Designing a minibinder against a Komagataella ferroxidase

The site on this Komagataella ferroxidase poses a mixed chemical problem. A leucine-rich helix lies beside a sheet where hydrophobic, polar and charged side chains intermingle, and one binder must complement both. All structures and binding changes here are model predictions, not observations.

Target sequence: MLTQLLSRHIKRRNLSNRANIIYRHYSIGSTTDGRIISQEIKDLPLGKYHHAADSTLENMTEDLERFFENNSLDTCDVEYTSGILSLQIPKLGDYVINKQPPNKQIWLSSPLSGPKRFDYYRGLWIDSRTIDSAGQITNVLENTLHDLLAKEVSKGTGLPFQFNK

Starting binder, 76 residues: SSSRLSAGAQEEFLELYKEAEPYLTPEQKERFMREYRRNRGVTEEQYMRLLHVIVRVRRQLRDGRRRERRRRRGRR

This is the structural model for those sequences.
């Protein structure tokens, strides 16, 4: 039932999208709270977004795999497939980290810190909620996907962990 | 309630829902349908919940194949 409702909705939209410029305006990622963000974030080409996001998540997966293996953390698990990174740390629970191409973001569902969204800015994935009212990014090192996840993995395993980026 | 997904993200949700649907319980399907009707669309919370279902199912299937292989090799 839901599949049929969504399929009909999407079919109507696909016909509209062929004829219409509104799709391009809608797909540009930004924060939703009215903050000013740099034009660089808004202008990120979709191809560069995919390359940056895939490289980030693939590298994070490799670093986590090595960390779990090197420390004999056999109950932890990490996998990246089809734009979805799955991370399991038994003491914390399940993490899901996924690409969100329509917004040019990476989304995180953390059992410890809750939902987070990250924008790509000059090689870093920055928590979109930490951009101040003037569109400036504060505490960059404390507000990246890498720093957040490294801190939570360290806490959940009781061992120091850092990404190699 | 959480924000409704962008149009492109709803397309992604549909593809993920098609993949997950064989593994959803009737109660899960009813909840997704009820929320879709109430919100007049798909929300970010629903999208993330679907992703958690998908990754949990994939893990269970992988772990089940590992246990089945051990039994067939005669190691008990």
């Amino acid at each position: 039932m839901l599949t049929q409702l969504l399929s009909r909705h999407i079919k109507r939209r696909n016909l509209s999208n062929r004829a219409n410029i509104i799709y391009r305006h809608y797909s540009i990622g930004s924060t939703t709270d009215g903050r000013i963000i740099s034009q660089e974030i808004k202008d990120l080409p979709l191809g560069k977004y995919h390359h940056a996001a895939d490289s980030t998540l693939e590298n994070m997966t490799e670093d986590l795999e090595r960390f779990f293996e090197n420390n004999s953390l056999d109950t932890c698990d990490v996998e990246y497939t089809s734009g979805i990174l799955s991370l399991q740390i038994p003491k914390l629970g399940d993490y899901v980290i996924n690409k969100q191409p329509p917004n040019k973001q990476i989304w995180l569902s953390s059992p410890l810190s809750g939902p987070k969204r990250f924008d790509y800015y000059r090689g870093l994935w920055i928590d979109s909620r930490t951009i101040d009212s003037a569109g400036q990014i504060t505490n960059v090192l404390e507000n990246t996907l890498h720093d957040l996840l490294a801190k939570e993995v360290s806490k959940g395993t009781g061992l120091p962990f850092q990404f190699n980026k | 309630s959480s924000s409704r997904l962008s149009a492109g993200a709803q397309e992604e949700f549909l593809e993920l829902y098609k993949e997950a649907e064989p593994y959803l319980t009737p109660e899960q399907k009813e909840r997704f349908m009820r929320e879709y009707r109430r919100n007049r669309g798909v929300t970010e919370e629903q999208y993330m919940r679907l992703l958690h279902v998908i990754v949990r199912v994939r893990r269970q299937l992988r772990d089940g194949r590992r246990r089945e292989r051990r039994r067939r090799r005669g190691r008990r």

The binder's first two helices meet the target's helix, while its third lies across the sheet. Each variant mutates the incumbent, the best binder so far, and is compared with it.

Variant 1. Binder E21 and R37 only graze target T3 and L5, respectively. Does E21N with R37F strengthen or weaken the predicted complex?

Result: It weakens it, so the incumbent stays. Neither new residue holds a steady contact. The binder shifts, and its first helix loses packing against target T3, L6 and I10, which may explain the loss.

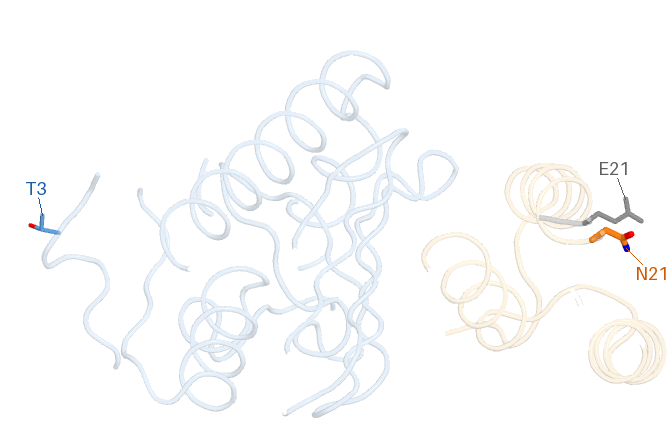
E21N near target T3, with the old side chain gray, the new one orange and target residues blue. In every panel, a dashed line is a polar contact in that particular model; the discussion ignores those that don't recur across predictions.

Variant 2. Binder A7 rests against target R13, while binder R59 packs and hydrogen-bonds with target Q88. Does A7L with R59Q leave predicted affinity intact?

Result: No, it drops. Leucine reaches target I10, R13 and N14, and glutamine keeps the hydrogen bond but not the packing. Arginine's length or charge may matter, though the mutations are not separated.

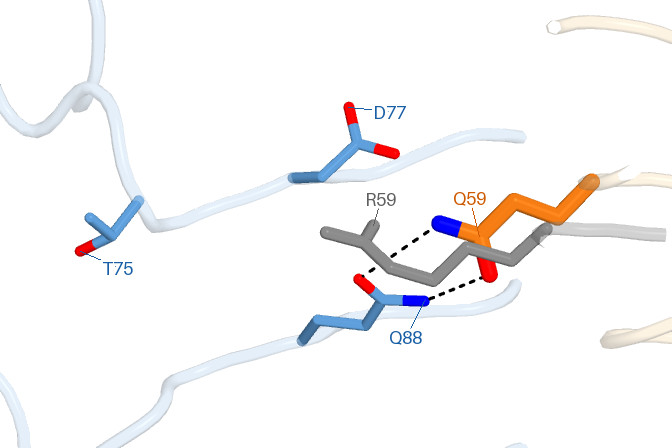
R59Q with target T75, D77 and Q88.

Variant 3. Binder R34 has no steady partner, and binder Y36 lies against target L2, L5 and L6. Is the R34E, Y36F variant predicted to bind more tightly or more loosely?

Result: Neither, and the incumbent stays. E34 remains unengaged, while F36 keeps all three leucines and adds target H9. The ring seems to matter more than its hydroxyl.

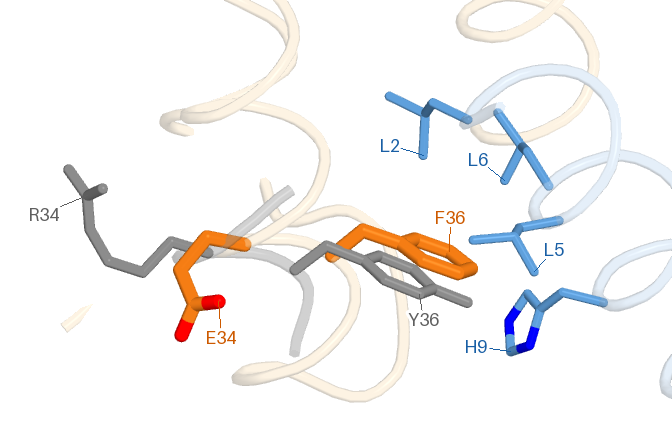
Y36F and R34E with target L2, L5, L6 and H9.

Variant 4. Binder L14 contacts target T3, L6, S7 and I10, while binder L16 just brushes target I84. What do L14V and L16R do to predicted affinity?

Result: They raise it, and both carry forward. The smaller valine keeps only target L6 and I10. Arginine packs on target I84 and hydrogen-bonds to the backbone of S82. Elsewhere, binder R58 gains packing on target T81, and binder L51 loses target I84. Arginine's long stem and polar tip plausibly suit this loop edge, but the credit belongs to the pair.

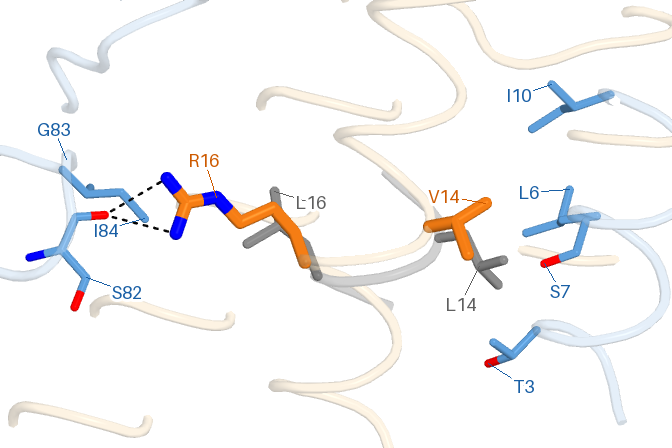
L14V and L16R with target T3, L6, S7, I10, S82, G83 and I84.

Variant 5. Binder E44 leans on target W107 and forms a salt bridge with R117. Binder R59 now hydrogen-bonds to target S86 and Q88. Does E44D with R59N strengthen or weaken the modelled complex?

Result: It weakens it greatly. Aspartate preserves both partners, but asparagine hardly reaches S86 or Q88, and binder H52 and R58 lose some packing. Shortening position 59 is the likelier cause.

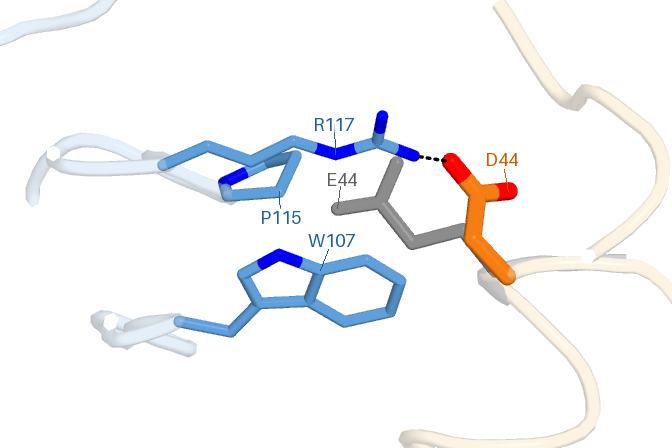
E44D with target W107, P115 and R117.

Variant 6. Binder A9 skims target Q100 and P102, and binder E11 hydrogen-bonds to target N14. Does A9I with E11R leave computed affinity intact?

Result: No, it increases, giving a new incumbent. Isoleucine packs against target Q100, P102 and W107. R11 only grazes target I10 and N14, and binder R59 loses its bond to target S86. Extra nonpolar contact at position 9 probably outweighs those losses, although it is not tested alone.

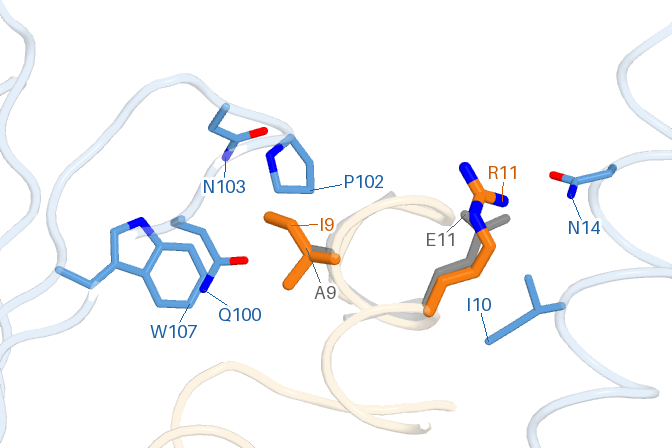
A9I and E11R with target I10, N14, Q100, P102, N103 and W107.

Variant 7. Binder E12 sits against target P102, and binder V55 against target S86. Is the E12Q, V55H variant expected to bind more tightly or more loosely?

Result: Far more loosely. The model cannot place the binder with confidence, so new contacts cannot be read. Histidine may be too bulky against the sheet, but that is conjecture.

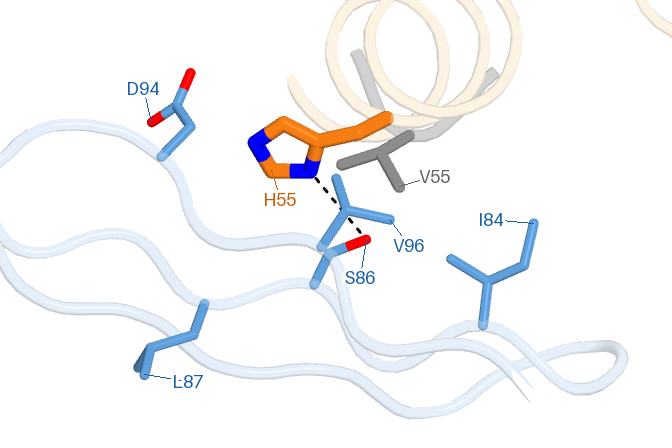
V55H with target I84, S86, L87, D94 and V96.

Variant 8. Binder F32 scarcely meets target L2. Binder H52 packs on target D94 and V96 and hydrogen-bonds to S109. What do F32L and H52I do to predicted affinity?

Result: They reduce it. L32 settles against target L2, but I52 retains only V96, and binder Y47 loses target W107. A new salt bridge from binder R56 to target D94 does not compensate. This partly polar patch seems to suit histidine, which can both pack and hydrogen-bond.

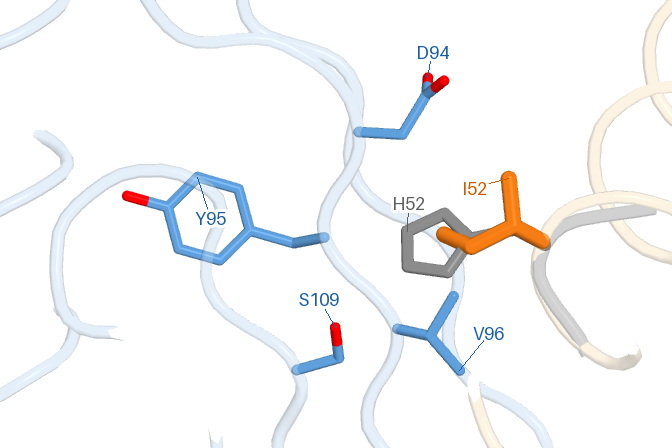
H52I with target D94, Y95, V96 and S109.

Variant 9. Binder R59 engages target Q88, and binder R62 forms salt bridges with target D77 and E79. Does R59L with R62M strengthen or weaken the computed complex?

Result: It weakens it sharply. Leucine packs on Q88 but cannot hydrogen-bond, and methionine finds no steady partner. Binder R56 and R70 gain salt bridges to target D94 and D77, respectively, without rescuing the variant. This acidic edge apparently favors well-placed positive charge.

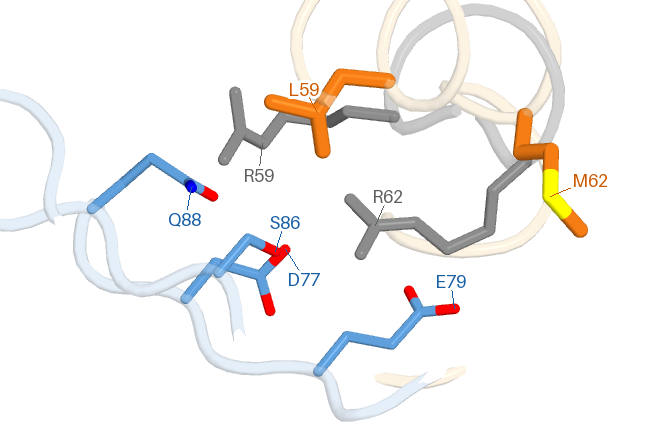
R59L and R62M with target D77, E79, S86 and Q88.

Variant 10. Binder M48 lies against target V96, W107 and S109. Does M48F leave predicted affinity intact?

Result: No, it rises, and F48 joins the incumbent. The ring packs on target W107, L108 and S109, giving up V96. This lone mutation earns the credit, probably because a flat, rigid ring fits beside tryptophan better than flexible methionine does.

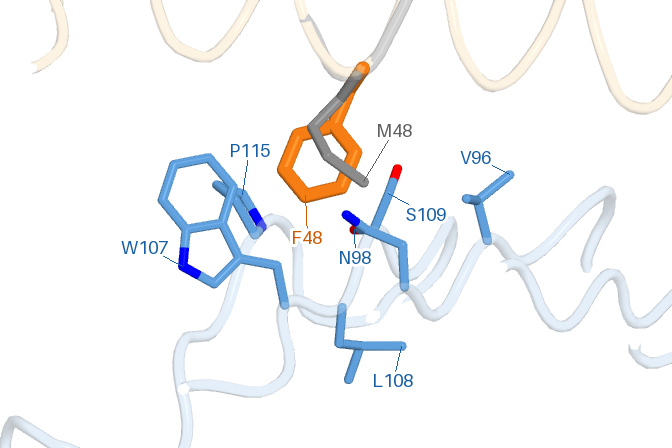
M48F with target V96, N98, W107, L108, S109 and P115.

Variant 11. Binder E19 and E45 have no lasting contact with the target. Is the E19A, E45A variant predicted to bind more tightly or more loosely?

Result: Neither, so it is not kept. Both alanines also lack partners, suggesting that these charges contribute little to the interface.

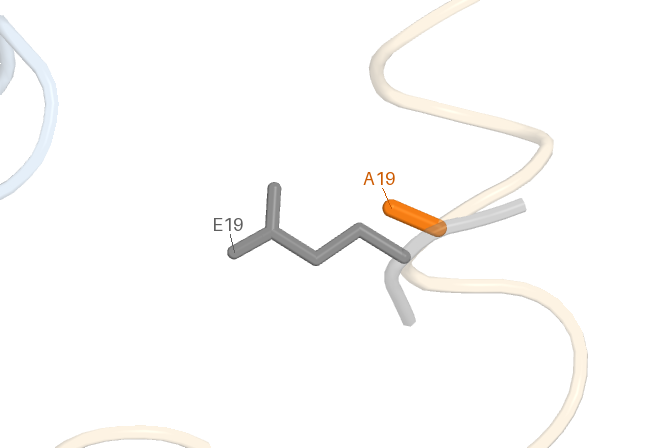
E19A, with no target residue close enough to draw.

Variant 12. Binder E19 is again unengaged in the incumbent. What does E19A alone do to predicted affinity?

Result: It leaves it about the same. Alanine makes no steady contact either, so the previous result is unlikely to hide opposing effects.

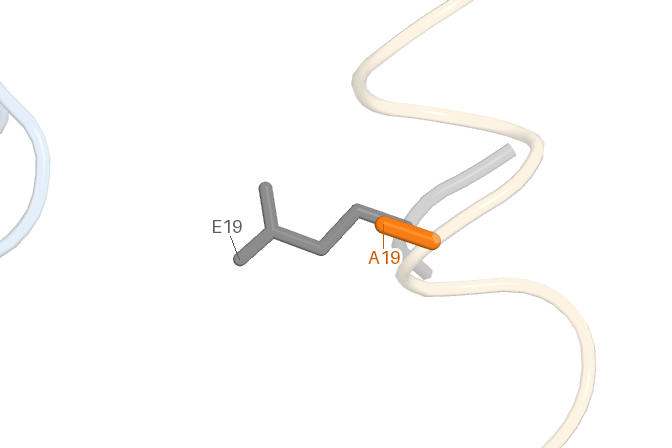
E19A, with no target residue within drawing range.

Variant 13. Binder F13 makes only glancing contact with target L6. Does F13R strengthen or weaken the modelled complex?

Result: It weakens it greatly. Arginine packs on target W107 but brings positive charge near target R117. The binder shifts: its L5 and I9 lose target W107, and I9 also loses Q100. Repulsion and disrupted packing are the likely causes, so even a lightly touching residue can matter.

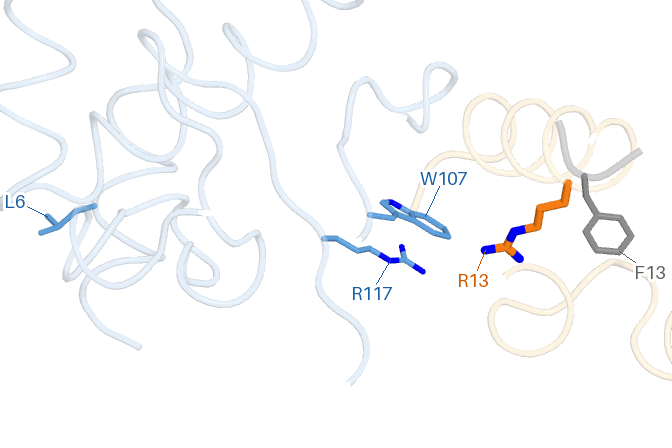
F13R with target L6, W107 and R117.

Variant 14. Neither binder E19 nor the terminal R76 has a steady target partner. Does E19A with R76Q leave computed affinity intact?

Result: Yes, and the incumbent stays. Neither replacement engages the target. Binder R58 gains a hydrogen bond to the backbone of target I84, without evident benefit.

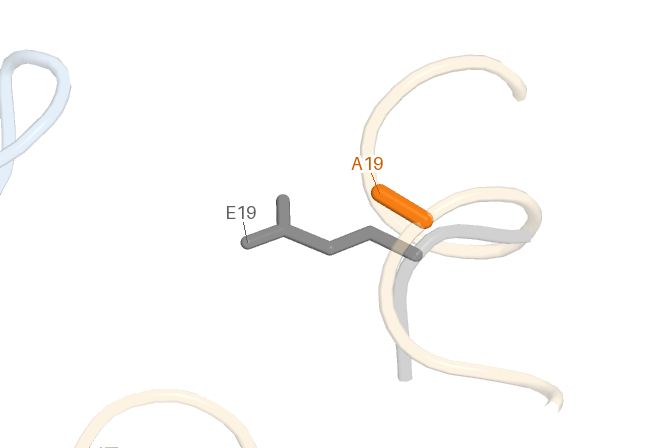
E19A, with no target residue near enough to show.

Variant 15. Binder I9 packs on target Q100, P102, N103 and W107, and binder F48 on target W107, L108 and S109. Is the I9T, F48Q variant expected to bind more tightly or more loosely?

Result: More loosely. Threonine makes only a hydrogen bond to target Q100, and glutamine just brushes target S109 and P115. Both lose W107, suggesting that one polar bond cannot replace the nonpolar packing.

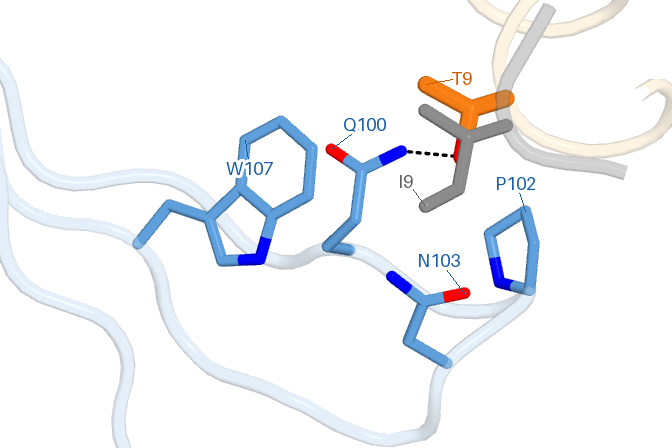
I9T with target Q100, P102, N103 and W107.

The best design is variant 10, carrying A9I, E11R, L14V, L16R and M48F. Its interface is confidently modelled, and it is predicted to bind far better than the start.

Final binder: SSSRLSAGIQREFVERYKEAEPYLTPEQKERFMREYRRNRGVTEEQYFRLLHVIVRVRRQLRDGRRRERRRRRGRR

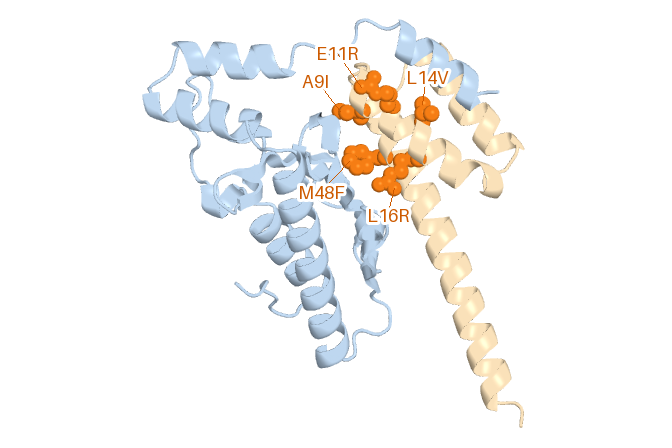
The final complex, target pale blue and binder pale orange, with changed side chains as orange spheres.

The predictions favor nonpolar packing around target W107, with phenylalanine at binder position 48 and probably isoleucine at 9. An acid at binder 44 pairs with target R117. Against the target's helix, an aromatic ring at binder 36 and a modest hydrophobe at 14 appear sufficient. The polar margins seem to want reach and hydrogen bonding: arginine at binder 16 for the S82 backbone, histidine at 52 for S109, and arginines at 59 and 62 for Q88, D77 and E79. Most of these preferences come from paired mutations and remain inferences.

The predictions argue against arginine at binder 13 and, less certainly, polar residues at 9 and 48, bulk at 55, and shorter or uncharged side chains at 59 and 62. Binder positions 19, 45 and 76 appear to matter little.